# Mutational analysis of a nanobody designed against an HPr family protein

The target was an HPr family phosphocarrier protein from an Oscillospiraceae bacterium.

Target sequence: MTIRFASVNDIKEFVSIATVQPFSIRVDDGEHCVNATSFMEMCTLDFRKPLAVDAGSAENEAQLALAAQNYIAS

Starting nanobody, numbered sequentially along the chain: EVQLVESGGGLVQAGGSLRLSCAASGSISSFFLMRWYRQAPGKQRELVASILDDGSTYYVDSVKGRFTISRDNAENTLYLQMNSLKPEDTAVYYCWDLEGYDLDNYYWGQGTQVTVSS

All structures and outcomes described here were computed, and none was confirmed by experiment.

## 1. Variant S56T, G100K, Y106F

With S56T, G100K and Y106F together, binding was expected to be far weaker than for the starting design. Originally, binder S56 in CDR2 lay against target M40, while in CDR3, G100 grazed target V8 and Y106 rested on target R48. The variant had no reliable modelled pose, and the loss could not be traced to any one mutation.

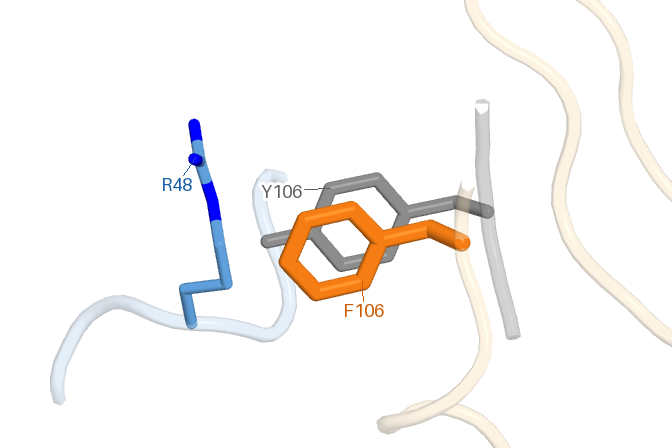
Y106F beside target R48, with the old side chain in gray, the new one in orange and target residues in blue. Each close-up shows one of several predicted models, with close polar atoms joined by dashes; the text goes by what most predictions agree on, which may be fewer bonds.

## 2. Variant L52G

L52G was predicted to be strongly destabilizing for binding. Binder L52, in CDR2, had covered F39, M40 and C43, a hydrophobic patch on a target helix. With glycine, no dependable complex emerged, probably because removing the side chain left this patch uncovered.

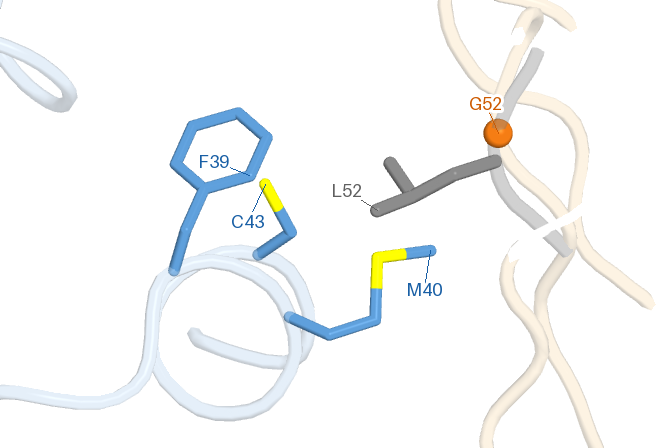
L52G with target F39, M40 and C43.

## 3. Variant S56W, G100Y

The computed outcome of S56W with G100Y was a large loss of target engagement. Two small binder residues, bordering target M40 and V8 respectively, became bulky aromatics, and the nanobody could no longer be placed with confidence. Crowding at either site was a possible cause.

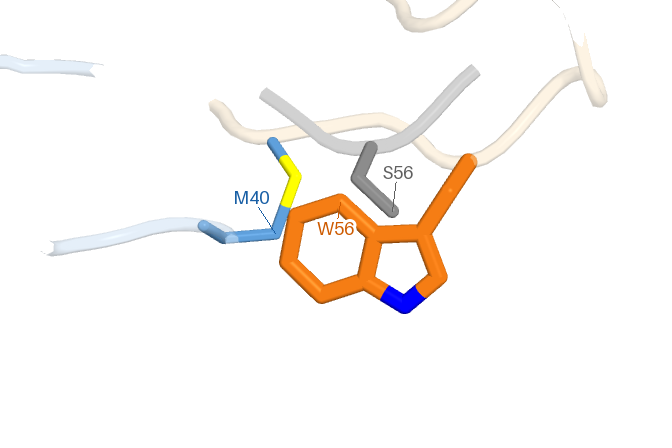
S56W beside target M40.

## 4. Variant L52S

It seemed that L52S left predicted affinity much lower, and the binding mode was uncertain. Serine is short and polar, a poor substitute for leucine against target F39, M40 and C43. Together with the glycine variant, this suggested that the patch needed a substantial nonpolar partner.

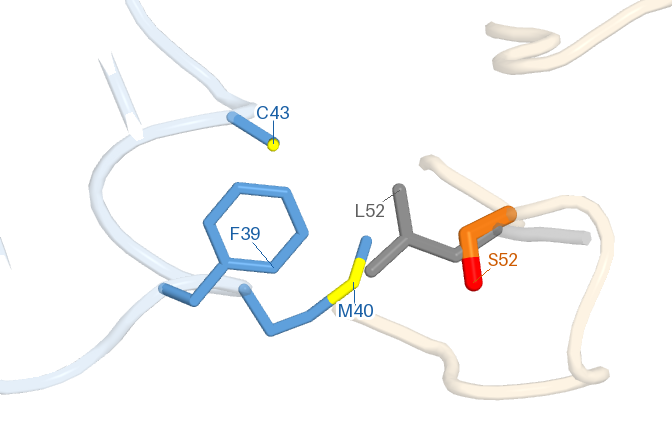
L52S with target F39, M40 and C43.

## 5. Variant F32Q, S56K

For F32Q with S56K, modelled affinity was far below that of the best design so far. The ring of binder F32, in CDR1, had bridged target V8, F39 and C43. The mutations put a polar amide by this hydrophobic surface and a charge by target M40. Either might have contributed, but no credible pose was available to distinguish them.

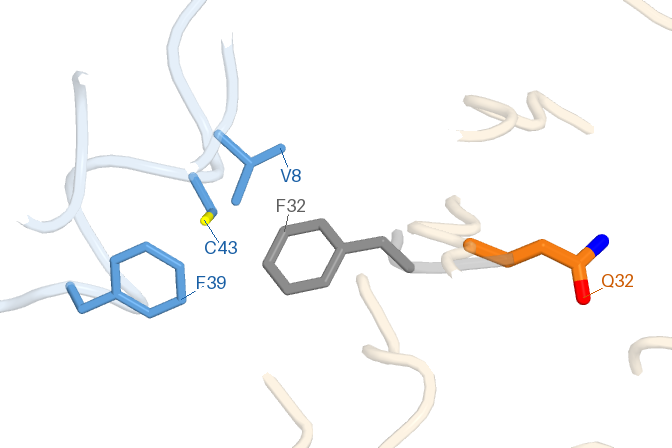
F32Q with target V8, F39 and C43.

## 6. Variant L52F, L103F, Y106D

The prediction for L52F, L103F and Y106D was a large loss of affinity. Binder L103, in CDR3, had nestled among target F5, A6, S7, I11 and F47, with a backbone hydrogen bond to A6. Both leucines became larger rings, and the tyrosine on target R48 became aspartate. Although aspartate could in principle pair with arginine, the combination gave no trustworthy complex.

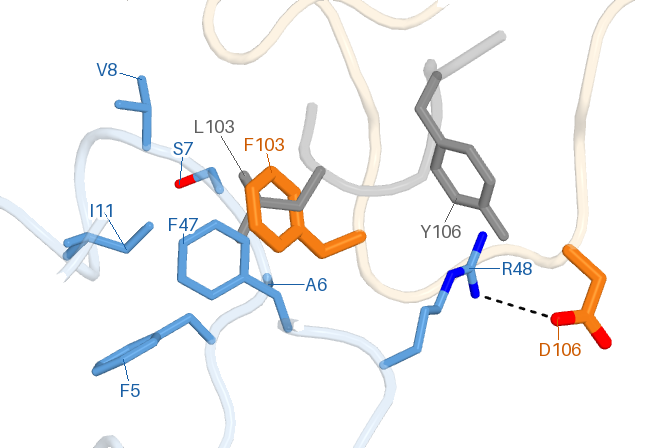
L103F and Y106D with target F5, A6, S7, V8, I11, F47 and R48.

## 7. Variant Y58M

For Y58M, binding was expected to be much weaker than for the best design so far. Binder Y58, in CDR2, had lain across target M40 and T44, whereas the methionine variant had no well-defined pose. Since methionine is also hydrophobic, the site probably depended on something particular to tyrosine, such as its flat, rigid ring.

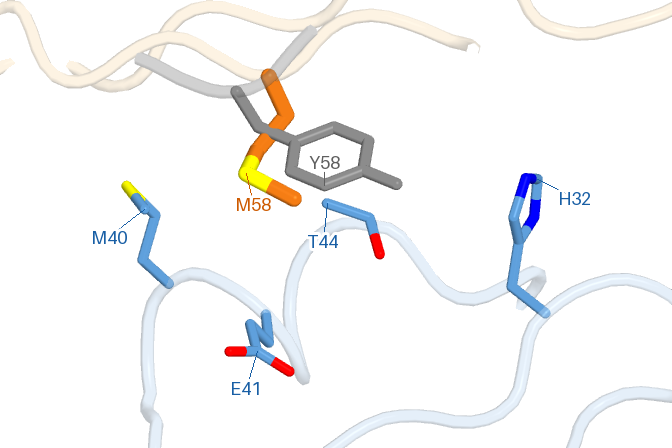
Y58M with target H32, M40, E41 and T44.

## 8. Variant R35Q, L52F, S56R

Together, R35Q, L52F and S56R were predicted to destabilize binding. Binder R35, in CDR1, had hydrogen-bonded to the backbone of target C43 and L45 and lain against T44; the shorter glutamine only brushed C43 and T44. Binder F52 kept target M40 and C43 but lost F39, while R56 still met M40.

Elsewhere, binder framework residue L47 parted from target H32, and Y58 from M40. The missing hydrogen bonds were a plausible cause of the decline, although several contacts had gone at once.

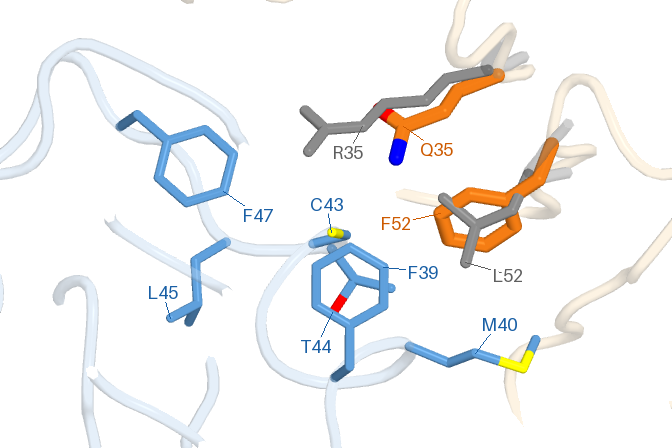
L52F and R35Q with target F39, M40, C43, T44, L45 and F47.

## 9. Variant S56Y

The modelled outcome of S56Y was a loss of target engagement. Tyrosine retained the serine's contact with target M40 and also reached T44, but binder L47 lost touch with target H32. The larger residue may have shifted how the nanobody sat, so that the added local contact brought no overall benefit.

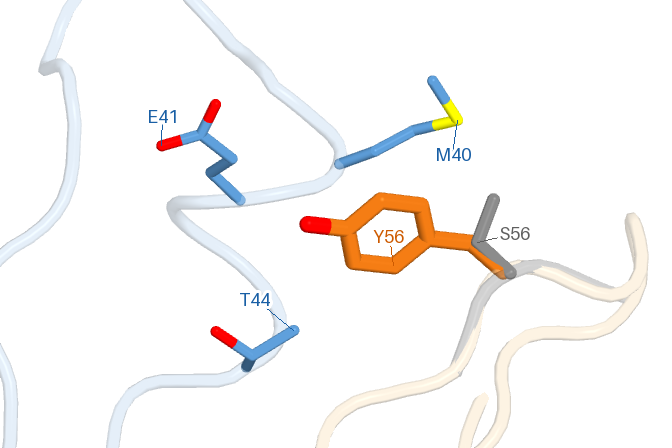
S56Y with target M40, E41 and T44, the previous binder superimposed on the new pose.

## 10. Variant F32L, R35P

F32L with R35P appeared to leave predicted affinity far lower, with no convincing pose. Leucine offered less surface than phenylalanine to target V8, F39 and C43. Proline could not donate arginine's hydrogen bonds to the backbone of target C43 and L45, and might also have distorted the binder's own strand. It was the likelier cause, though it was not tested alone.

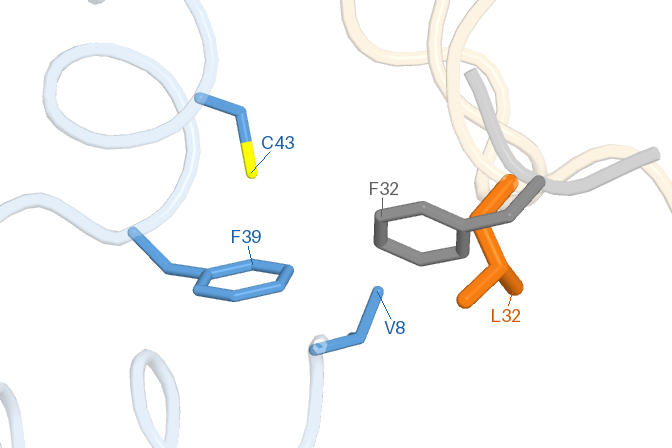
F32L with target V8, F39 and C43, the variant superimposed on the earlier design's pose.

## 11. Variant S50E, Y58E

With S50E and Y58E, computed affinity fell far below that of the best design so far, still the starting sequence. Binder S50 had only skirted target M40 and T44, while Y58 had rested on both. No reliable complex was obtained. Two carboxylates were probably ill suited to this uncharged surface and might have been repelled by nearby target E41.

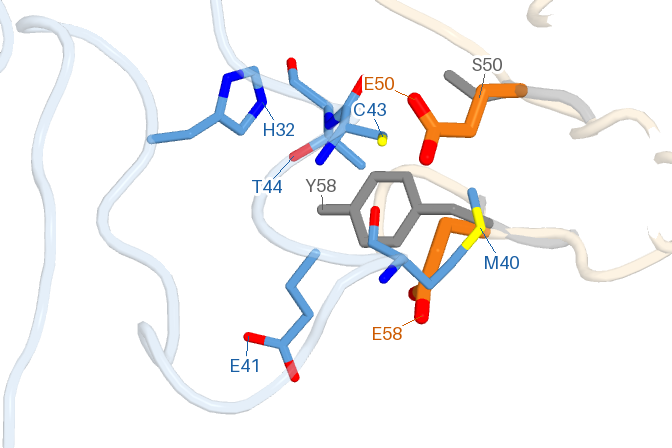
Y58E and S50E with target H32, M40, E41, C43 and T44, the variant superimposed on the earlier design's pose.

## 12. Variant F32V, R35K

The prediction for F32V with R35K was a gain of affinity, and both mutations were carried forward. Lysine preserved the hydrogen bonds to the backbone of target C43 and L45 and the contact with T44, consistent with a long, positively charged donor suiting the carbonyls at a helix end. Valine, however, gave up target F39 and C43 and scarcely reached V8. These contacts did not explain the gain.

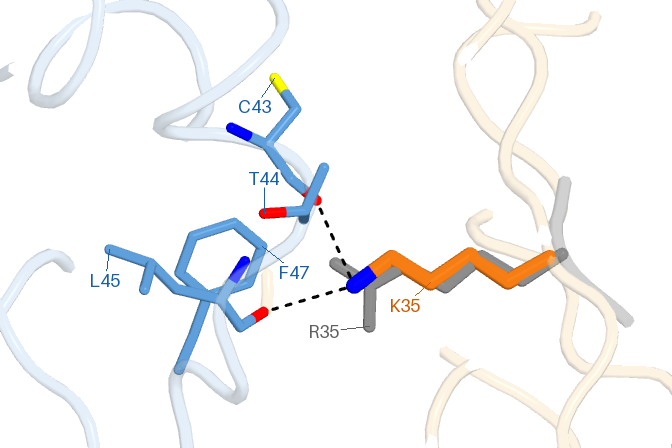
R35K with target C43, T44, L45 and F47.

## 13. Variant L103W

For L103W, binding was expected to be far weaker than for the best design so far, which now carried V32 and K35. Leucine had fitted among target F5, A6, S7, I11 and F47, but tryptophan yielded no dependable pose. Its double ring was probably too large for this site, and may have disrupted the backbone hydrogen bond to A6.

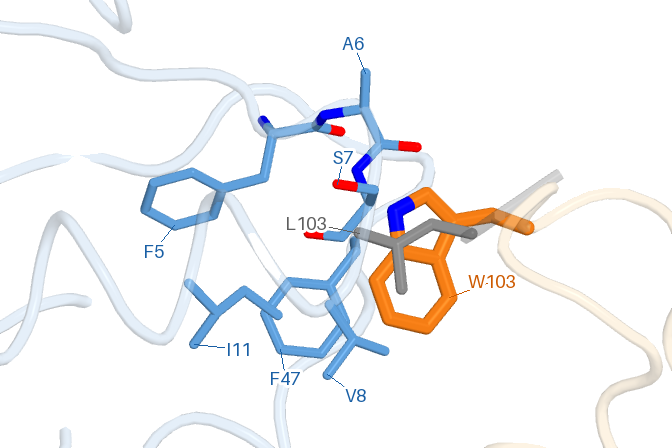
L103W with target F5, A6, S7, V8, I11 and F47.

## 14. Variant L103N

L103N was predicted to destabilize binding severely, and the pose was again unresolved. Asparagine is close to leucine in size but would bring a polar amide against target F5, I11 and F47. Alongside the tryptophan result, this implied that the site selected for both size and hydrophobicity.

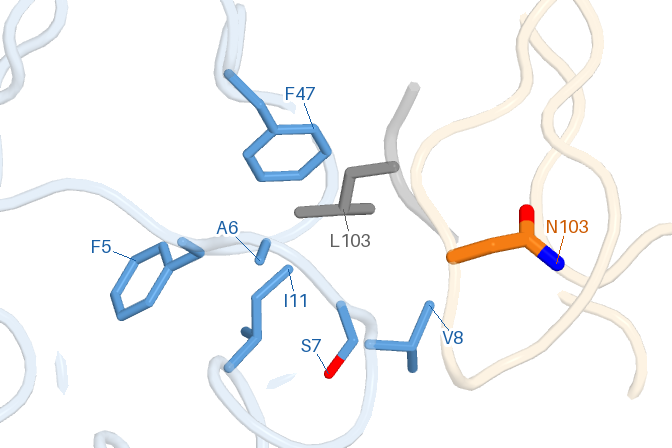
L103N with target F5, A6, S7, V8, I11 and F47, the variant superimposed on the earlier design's pose.

## 15. Variant L33E

The computed outcome of L33E was improved target engagement, and the mutation was retained. In CDR1, glutamate lay against target C43 as leucine had, and binder S56 regained its contact with target M40. With no new hydrogen bond or salt bridge to the target, the local contacts offered little explanation. Glutamate might have helped to position neighbouring binder side chains such as K35.

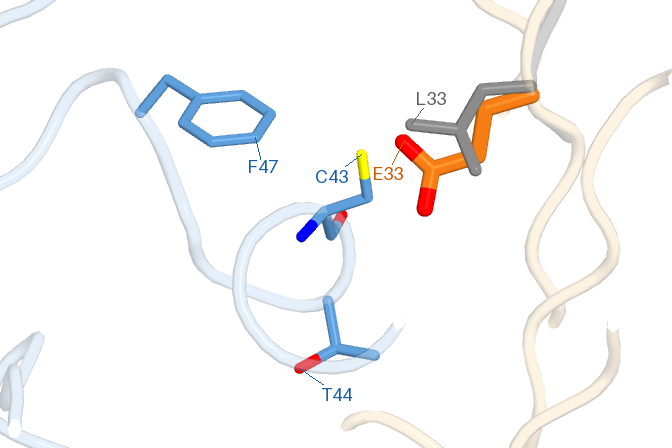
L33E with target C43, T44 and F47.

## 16. Variant V32F, K35R, Y101D

Together, V32F, K35R and Y101D seemed to leave predicted affinity higher than that of the best design so far, and all were kept. The first two restored starting residues: F32 again spanned target V8, F39 and C43, and R35 maintained the hydrogen bonds to the backbone of C43 and L45.

In the preceding design, binder Y101 in CDR3 had touched target V8 and N9 and hydrogen-bonded to K12. Aspartate lost the K12 bond but kept the backbone-to-backbone bond with V8, lay against S7 and V8, and added hydrogen bonds to the backbone of V8 and N9. These two residues begin a helix, where free amide groups suit a carboxylate, so D101 plausibly acted as a cap. Binder L103 also gained contact with target V8. No single mutation could be credited with the improvement.

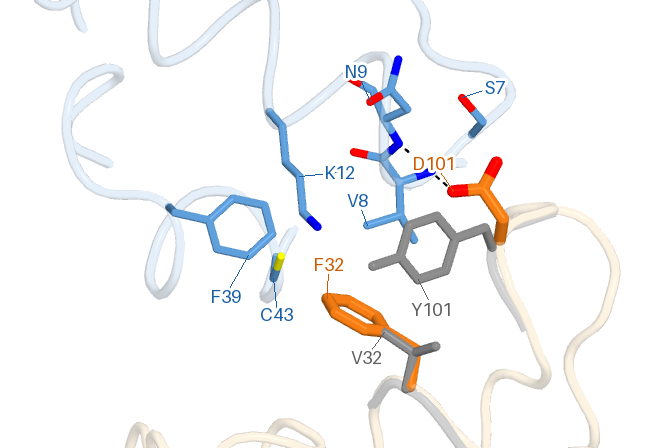
Y101D and V32F with target S7, V8, N9, K12, F39 and C43.

## The best design and the target's preferences

Variant 16 was the best design overall. It differed from the start only by L33E and Y101D, had a confidently modelled interface, and was predicted to bind far better.

Final sequence: EVQLVESGGGLVQAGGSLRLSCAASGSISSFFEMRWYRQAPGKQRELVASILDDGSTYYVDSVKGRFTISRDNAENTLYLQMNSLKPEDTAVYYCWDLEGDDLDNYYWGQGTQVTVSS

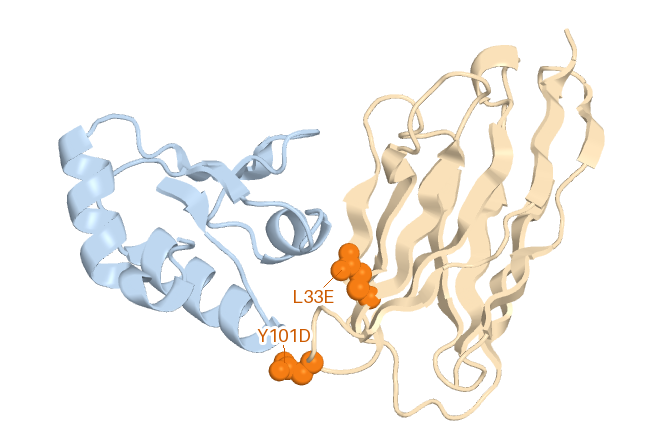
The whole final complex, with the target in pale blue, the binder in pale orange and side chains that differ from the start as orange spheres.

The predictions favored nonpolar cover for two target patches: binder L52 on F39, M40 and C43, and binder L103 among F5, I11 and F47. Tyrosine was preferred at binder position 58, over target M40 and T44. F32 linked the two patches in the best design, although valine was tolerated alongside K35. Binder Y106 rested on target R48 and finally hydrogen-bonded to it, but was never varied alone.

The favored polar contacts were mainly to the target backbone: arginine or lysine at binder position 35 for C43 and L45, and, in the best combination, aspartate at 101 for V8 and N9. Glutamate was preferred to leucine at 33, for unclear reasons.

The predictions argued against glycine or serine at binder position 52, tryptophan or asparagine at 103, methionine at 58 and tyrosine in place of the small S56. On the weaker evidence of combined mutations, they also disfavored glutamine or proline at 35, large residues at 100, phenylalanine at 52 or 103, and paired acidic residues at 50 and 58.